Target, Gb from Venturia (possibly a single domain of it): MSIQEKYDDAYKNAKNLKGGDQQDQLDFYGWAKVASGADFAEAKRPGGFDFQGKYKYGAWEKVVMAGLSKERAQEEYVKRFEELKNKHGLKA

Starting binder, a 94-residue miniprotein: SLEGMSLSEQFVVFLRESLRRIREEAEERASRRARREVARLLRRAERVLRQAERLVRRHKRRGRRSFNEDFSRRLNRKGLEMKRLIEEIRRLLQ

Computed backbone of the complex, before any changes:
Amino acid sequence: MSIQEKYDDAYKNAKNLKGGDQQDQLDFYGWAKVASGADFAEAKRPGGFDFQGKYKYGAWEKVVMAGLSKERAQEEYVKRFEELKNKHGLKA
Amino acid sequence: SLEGMSLSEQFVVFLRESLRRIREEAEERASRRARREVARLLRRAERVLRQAERLVRRHKRRGRRSFNEDFSRRLNRKGLEMKRLIEEIRRLLQ
Repeated sequence: MSIQEKYDDAYKNAKNLKGGDQQDQLDFYGWAKVASGADFAEAKRPGGFDFQGKYKYGAWEKVVMAGLSKERAQEEYVKRFEELKNKHGLKA
Repeated sequence: SLEGMSLSEQFVVFLRESLRRIREEAEERASRRARREVARLLRRAERVLRQAERLVRRHKRRGRRSFNEDFSRRLNRKGLEMKRLIEEIRRLLQ
């Protein structure tokens, strides 16, 4: 399978992971924003009272600032998905 | 900011500090005419803080083994309501 095909599968199934914490969710979010080709220059900076926006923006920024390409972000997403699937299992 | 705290716990600390600050501003600046309405809004803000605290406690009891977008959305709504209440209080303090 191509990395794009592996990523599409992981992305579709991430909600079915039996385990993972809030940081895993944010890491997936940041990788997915870059993996989808979203433009960080167009990202809206959230206010301090916007819980979801605050941490999602930070997660996306982290991946951008690390310089990850679209393909590299897909690889990181798939790697973490497989780790969590192996550790916790996947729902039917 | 606080070591060992989850992101949601850190957010609740932020909400608590925001409430403390606006309460201090109100004590210092509220006109006699505004005091009743400001007090009402402060009581609503306190209820919002308690609701956010309960959400975090319930989430913590469930553990951290599953994704929970519903929790994040609910906590986010409490944050936005706190923002609206603080802004309304500040408008009354002008």

The site has two parts. One runs from the target's loop residues G20 and D21 into a helix carrying Q22, Q25 and L26. The other runs from G48 to K56 and offers the aromatic rings of F49, F51 and Y55. The binder meets it with helices 1 and 3 and the loop before helix 3. Every structure and binding effect here is a computational prediction, not a measurement. Mutations are always in the binder, and the starting design is the initial lead.

The first mutant combines L7Y and L80F. L7 rests on target Y55, while L80 only grazes target F49 and D50. According to the prediction, it binds about as well as the current lead. Y7 adds target L26 and a hydrogen bond to Q23, but binder R65 loses a backbone hydrogen bond, so gains and losses may cancel.

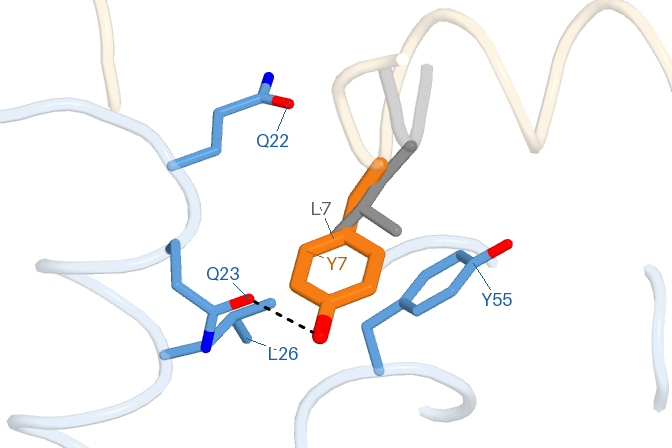
L7Y near target Q22, Q23, L26 and Y55, with the old side chain gray, the new one orange and the target blue. Only one of the repeated predictions is pictured each time, with dashes for its possible hydrogen bonds; the discussion ignores those that don't recur across predictions.

Next come F67Y and R73K. F67, in the loop, lies against target A14, L17, Q25 and F28, and R73 brushes target Q52. These mutations leave predicted binding essentially alone. Y67 moves to target D21 and Q25, apparently trading one adequate seat for another.

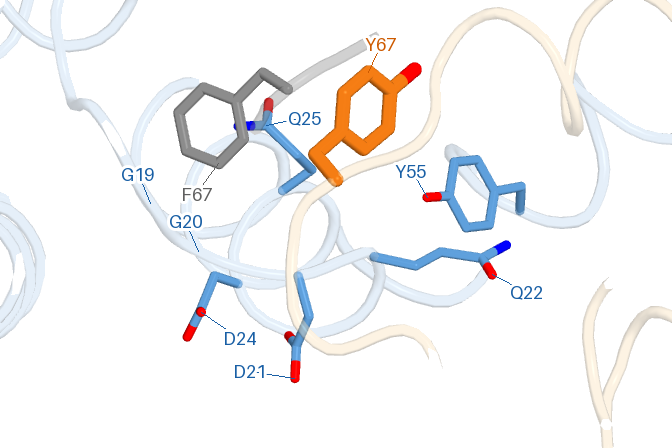
F67Y beside target D21, Q22, Q25 and Y55.

L7P, R65T and F67W change the leucine on target Y55, an arginine whose backbone bonds to target G19 and G20, and that same loop phenylalanine. Scored against the current lead, the mutant's computed binding is far better, and it takes over. P7 meets target Q22, L26 and Y55, while the backbone of T65 and the neighboring binder residue S8 bond to target Q22. W67 spans target Q22, Q25, L26, F51 and Y55. Its large indole plausibly ties the two parts of the site together, though the three mutations share the credit.

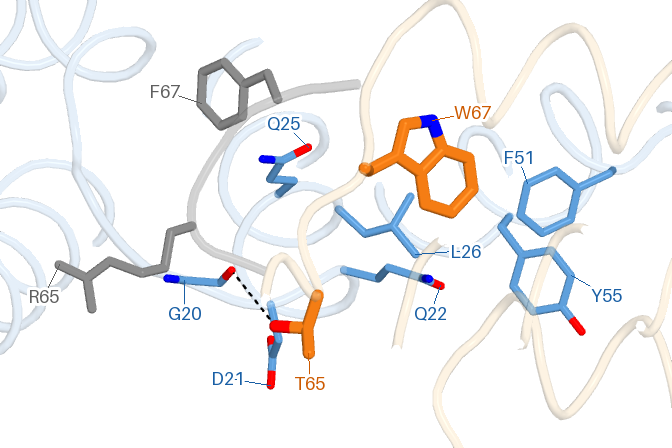
F67W and R65T among target D21, Q22, Q25, L26, F51 and Y55, with the old binder laid onto the new pose.

R73D, L75K and N76R all sit in helix 3. R73 is marginal, L75 leans on target F51, and N76 hydrogen-bonds to the backbone of target F51 and Q52. With these introduced, the predicted verdict is severe impairment. No reliable complex emerges, perhaps because long charged side chains suit the surface around target F51 poorly.

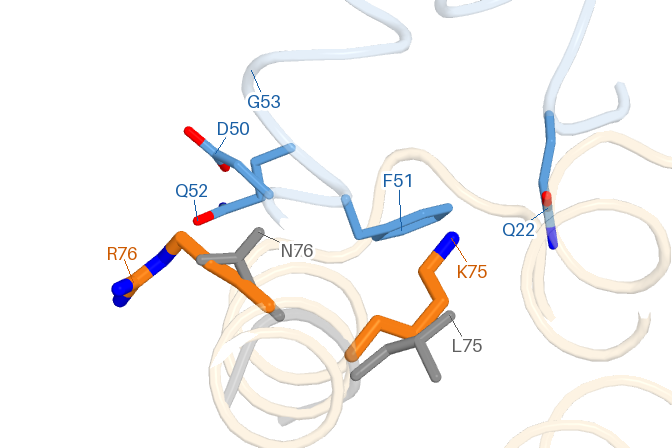
N76R and L75K near target F51 and Q52, overlaid on the earlier design's pose.

Now take S66G, N76T and K83E. S66 skims the target around D21, N76 makes those backbone bonds, and K83 lies against target F49. The modeled complex suggests tighter binding, so this becomes the current lead. T76 keeps a bond to the target Q52 backbone and, with binder L80, contacts target D50. E83 still touches target F49. Threonine may fit more compactly, but its contribution isn't isolated.

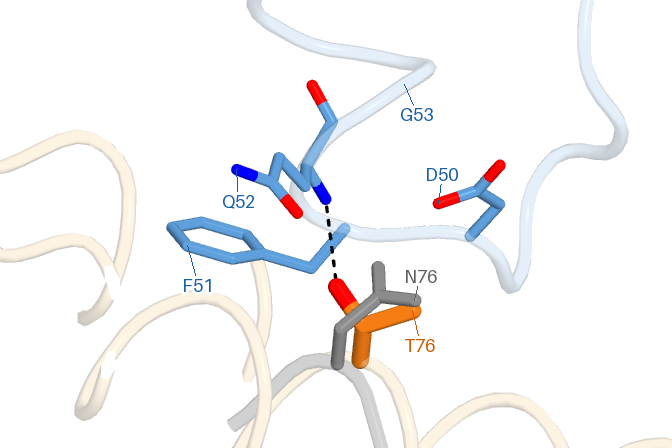
N76T beside target D50, F51 and Q52.

L75R, T76D and G79L replace the leucine on target F51, the new threonine, and a glycine just within reach of target F49. This mutant is predicted to bind far worse, with no trustworthy pose. An aspartate near target D50 could be repelled, and the other two may crowd the target's rings.

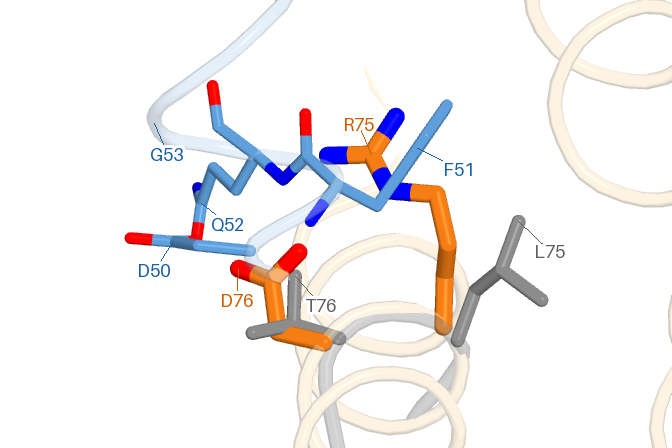
T76D and L75R near target D50, F51 and Q52, overlaid on the earlier design's pose.

F11Y, L15F and E83D alter three residues touching target F49, with F11 also reaching target F51 and Y55. The thing to know is that predicted binding weakens sharply. The three keep their partners, and Y11 even bonds to the target F49 backbone. Only binder L80's contact with target D50 goes, so the contacts hardly explain the drop.

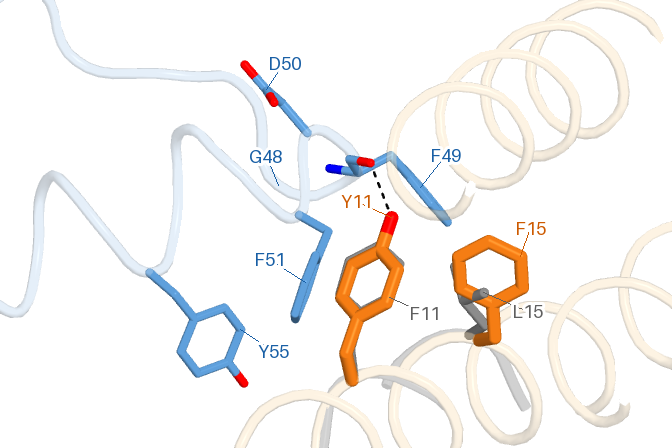
F11Y and L15F around target F49, F51 and Y55.

W67N, F71S and T76I swap out the bridging tryptophan, a phenylalanine grazing target Q22, and the threonine bonded to target Q52. Against the current lead, computed binding is judged far worse. The model finds no convincing pose. Asparagine cannot cover the indole's surface and isoleucine has no hydroxyl, and either could matter.

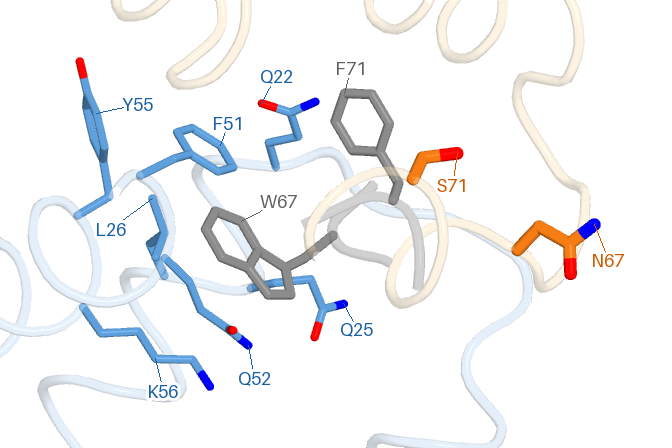
W67N and F71S near target Q22, L26, F51 and Y55, overlaid on the earlier design's pose.

G66D and R73Y involve peripheral residues, G66 near target G20 to Q22 and R73 near target Q52. Introduce them and the prediction is a large impairment. Both stay peripheral, but binder T65 loses its backbone bond to target Q22. An acid near target D21 may disturb the loop.

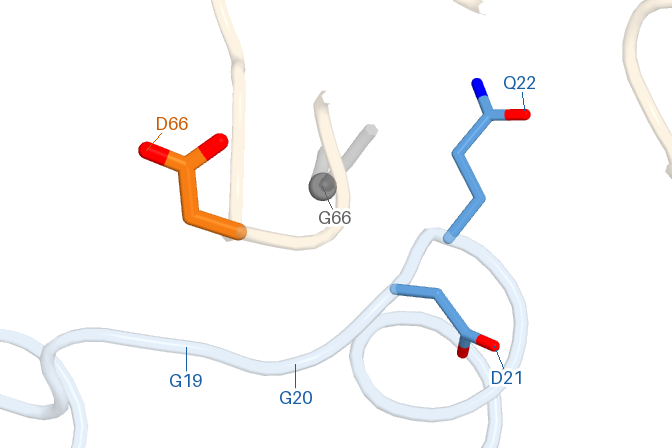
G66D beside target G19, G20, D21 and Q22.

With F14L and G66S, the residues in question are a phenylalanine on target G48 and F49 and the same loop glycine. The model suggests no real change in binding. L14 keeps target F49 and S66 touches target Q25, so neither the ring nor the glycine looks essential.

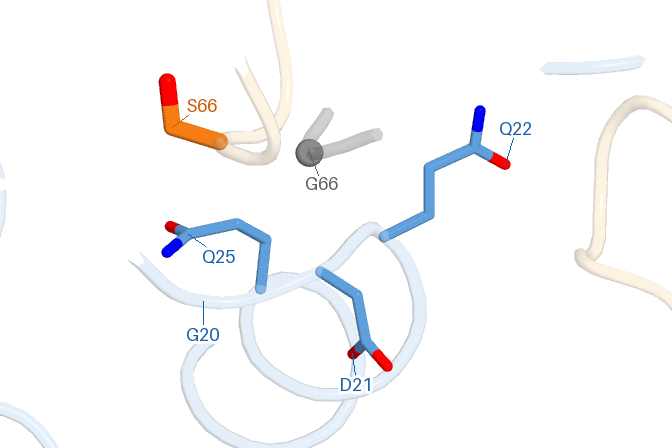
G66S beside target G20, D21, Q22 and Q25.

Then come Q10K, S72V and T76S. Q10 brushes target Y55, S72 sits against target F51 and Q52, and T76 touches target D50 and bonds to Q52. Predicted binding is about the same, and the lead stays. V72 keeps the same partners and S76 keeps the hydrogen bond, suggesting that either small hydroxyl residue serves at 76.

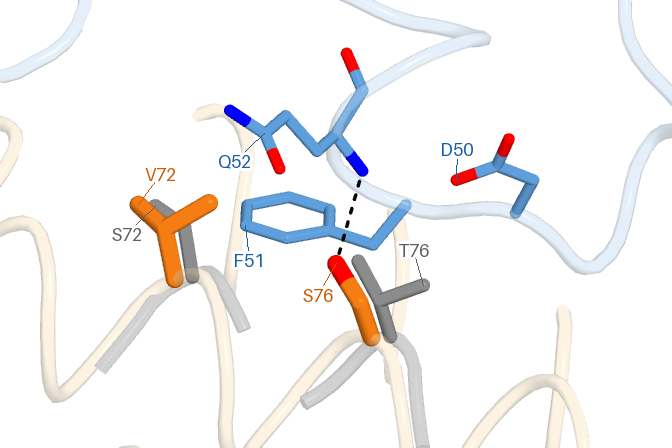
T76S and S72V beside target D50, F51 and Q52.

H59Y pairs with S72V, changing a helix 2 histidine at the edge of target Q22 and the serine on target F51 and Q52. The pair strengthens the predicted interaction and becomes the current lead. Y59 stays marginal, while binder W67 gains target Q22 and gives up K56. Binder E69 loses its polar links to target Q52 and K56. Valine may suit the F51 ring, but it brought no net gain in the previous mutant, so the cause is uncertain.

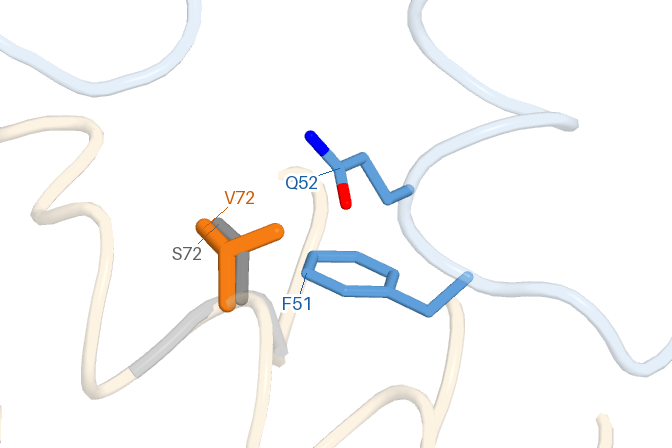
S72V against target F51 and Q52.

P7L, Y59H and V72S restore three starting residues, where the lead has P7 on target Q22, L26 and Y55, Y59 near Q22, and V72 on F51 and Q52. Computed binding comes out far worse. L7 misses target L26, and binder S8 loses its bonds to target Q22. This is also the previous lead with only P7L added, which suggests that proline helps seat the start of helix 1.

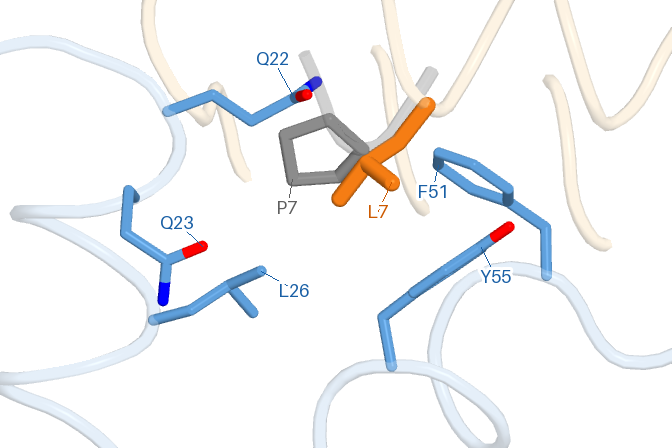
P7L among target Q22, L26, F51 and Y55.

F11Y, T65H and T76L change the phenylalanine among the target's rings and two threonines bonded to its backbone, at G20 and Q22 for T65 and Q52 for T76. The predicted result is a large impairment, without a dependable pose. Larger side chains may not fit these close approaches.

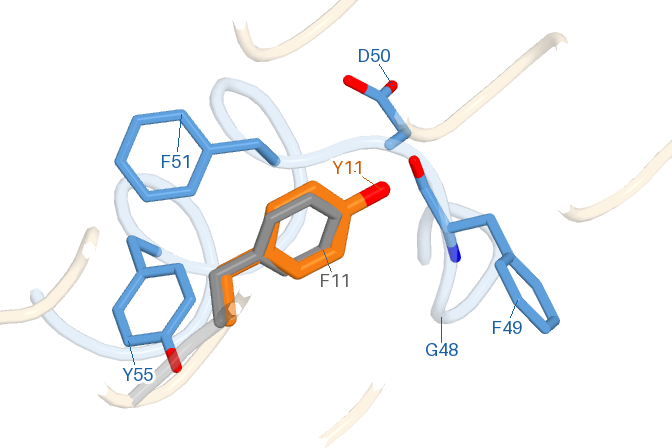
F11Y near target F49, F51 and Y55, overlaid on the earlier design's pose.

F11A and I86L again involve that central phenylalanine, plus an isoleucine on target F49. The modeled complex points to much looser binding. L86 keeps its partner, but A11 touches only target F51, and binder W67 loses target F51 and Q52. Removing the ring probably leaves a gap that shifts the interface.

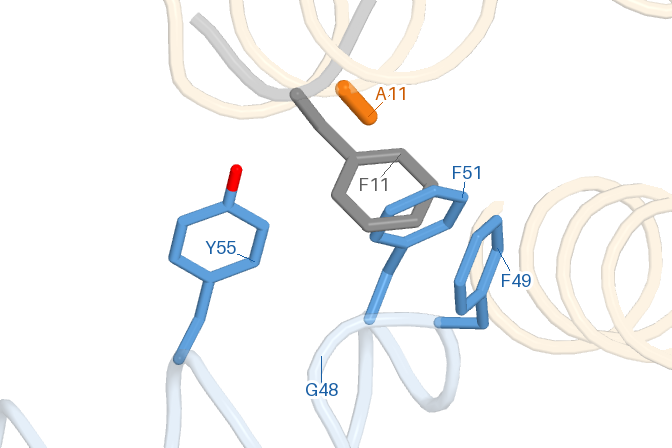
F11A beside target F49, F51 and Y55.

F11L and W67V put aliphatic residues in place of the two aromatics that share target F51 and Y55. According to the prediction, binding is far worse. No credible pose forms, which suggests that hydrophobicity alone cannot replace these broad, flat side chains.

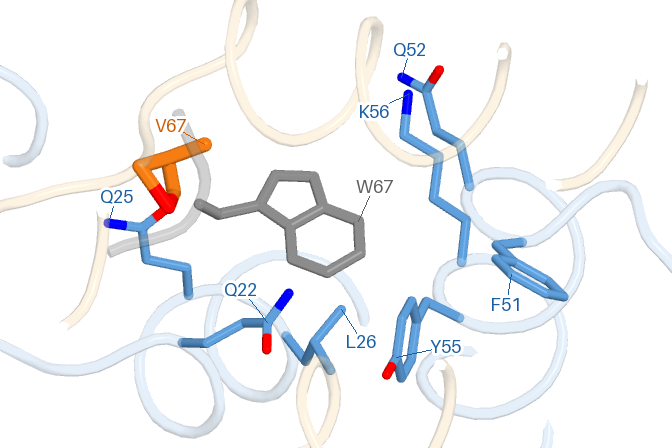
W67V near target Q22, L26, F51 and Y55, overlaid on the earlier design's pose.

P7R, Q10A and L15M run along helix 1, where P7 meets target Q22, L26 and Y55, Q10 skims Y55, and L15 touches F49. They greatly weaken the predicted interaction. R7 retains only target Y55, and A10 and M15 make no stable contact. Binder S8 again loses target Q22, consistent with a positioning role for proline.

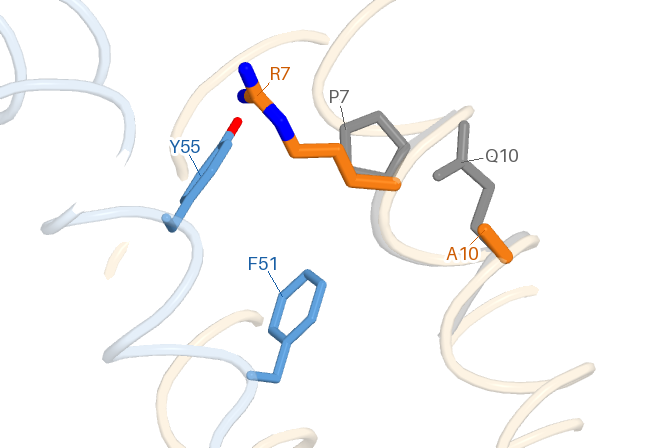
P7R and Q10A near target F51 and Y55, with the old binder laid onto the new pose.

P7Q, F11R and L15T make helix 1 more polar where it touches target L26, F49, F51 and Y55. Computed binding is judged far worse than the current lead's. No pose is well supported, probably because the nonpolar face covering those residues is gone.

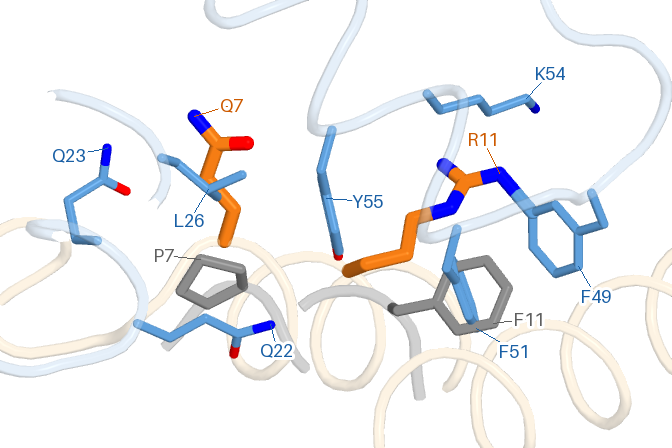
F11R and P7Q near target L26, F49, F51 and Y55.

The best design overall carries L7P, H59Y, R65T, S66G, F67W, S72V, N76T and K83E. It is predicted to bind far better than the start, with a confidently modeled interface.

Its sequence: SLEGMSPSEQFVVFLRESLRRIREEAEERASRRARREVARLLRRAERVLRQAERLVRRYKRRGRTGWNEDFVRRLTRKGLEMERLIEEIRRLLQ

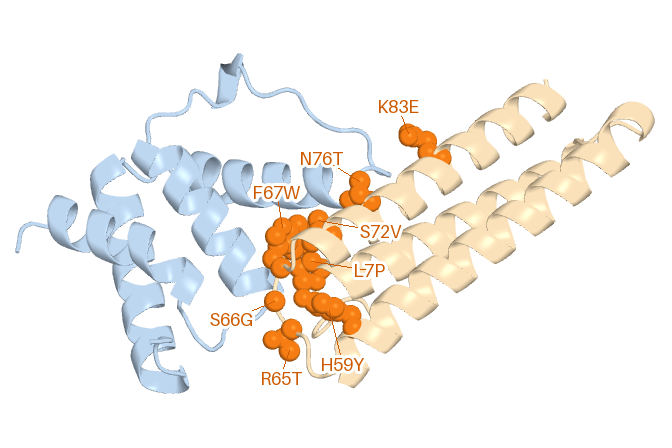
The whole final complex, target pale blue and binder pale orange, with side chains that differ from the start as orange spheres.

So what does this target want? The predictions favor a nonpolar cover for its F49, F51 and Y55, with phenylalanine at binder position 11 and tryptophan at 67 reaching across to target Q22, Q25 and L26. Binder L15, M82 and I86 surround target F49, and V72 and L75 flank target F51. Position 14 appears to accept leucine too. At the edges, the predictions favor proline at 7, with S8 and T65 hydrogen-bonding to target Q22, glycine or serine at 66, and a small neutral hydroxyl residue at 76 for the target Q52 backbone.

They disfavor replacing P7 or F11, even with tyrosine at 11, and shrinking W67. They also disfavor charge at 75, aspartate at 66 or 76, and bulky residues at 76. Most of this comes from combined mutations, so trust the overall pattern more than any single substitution.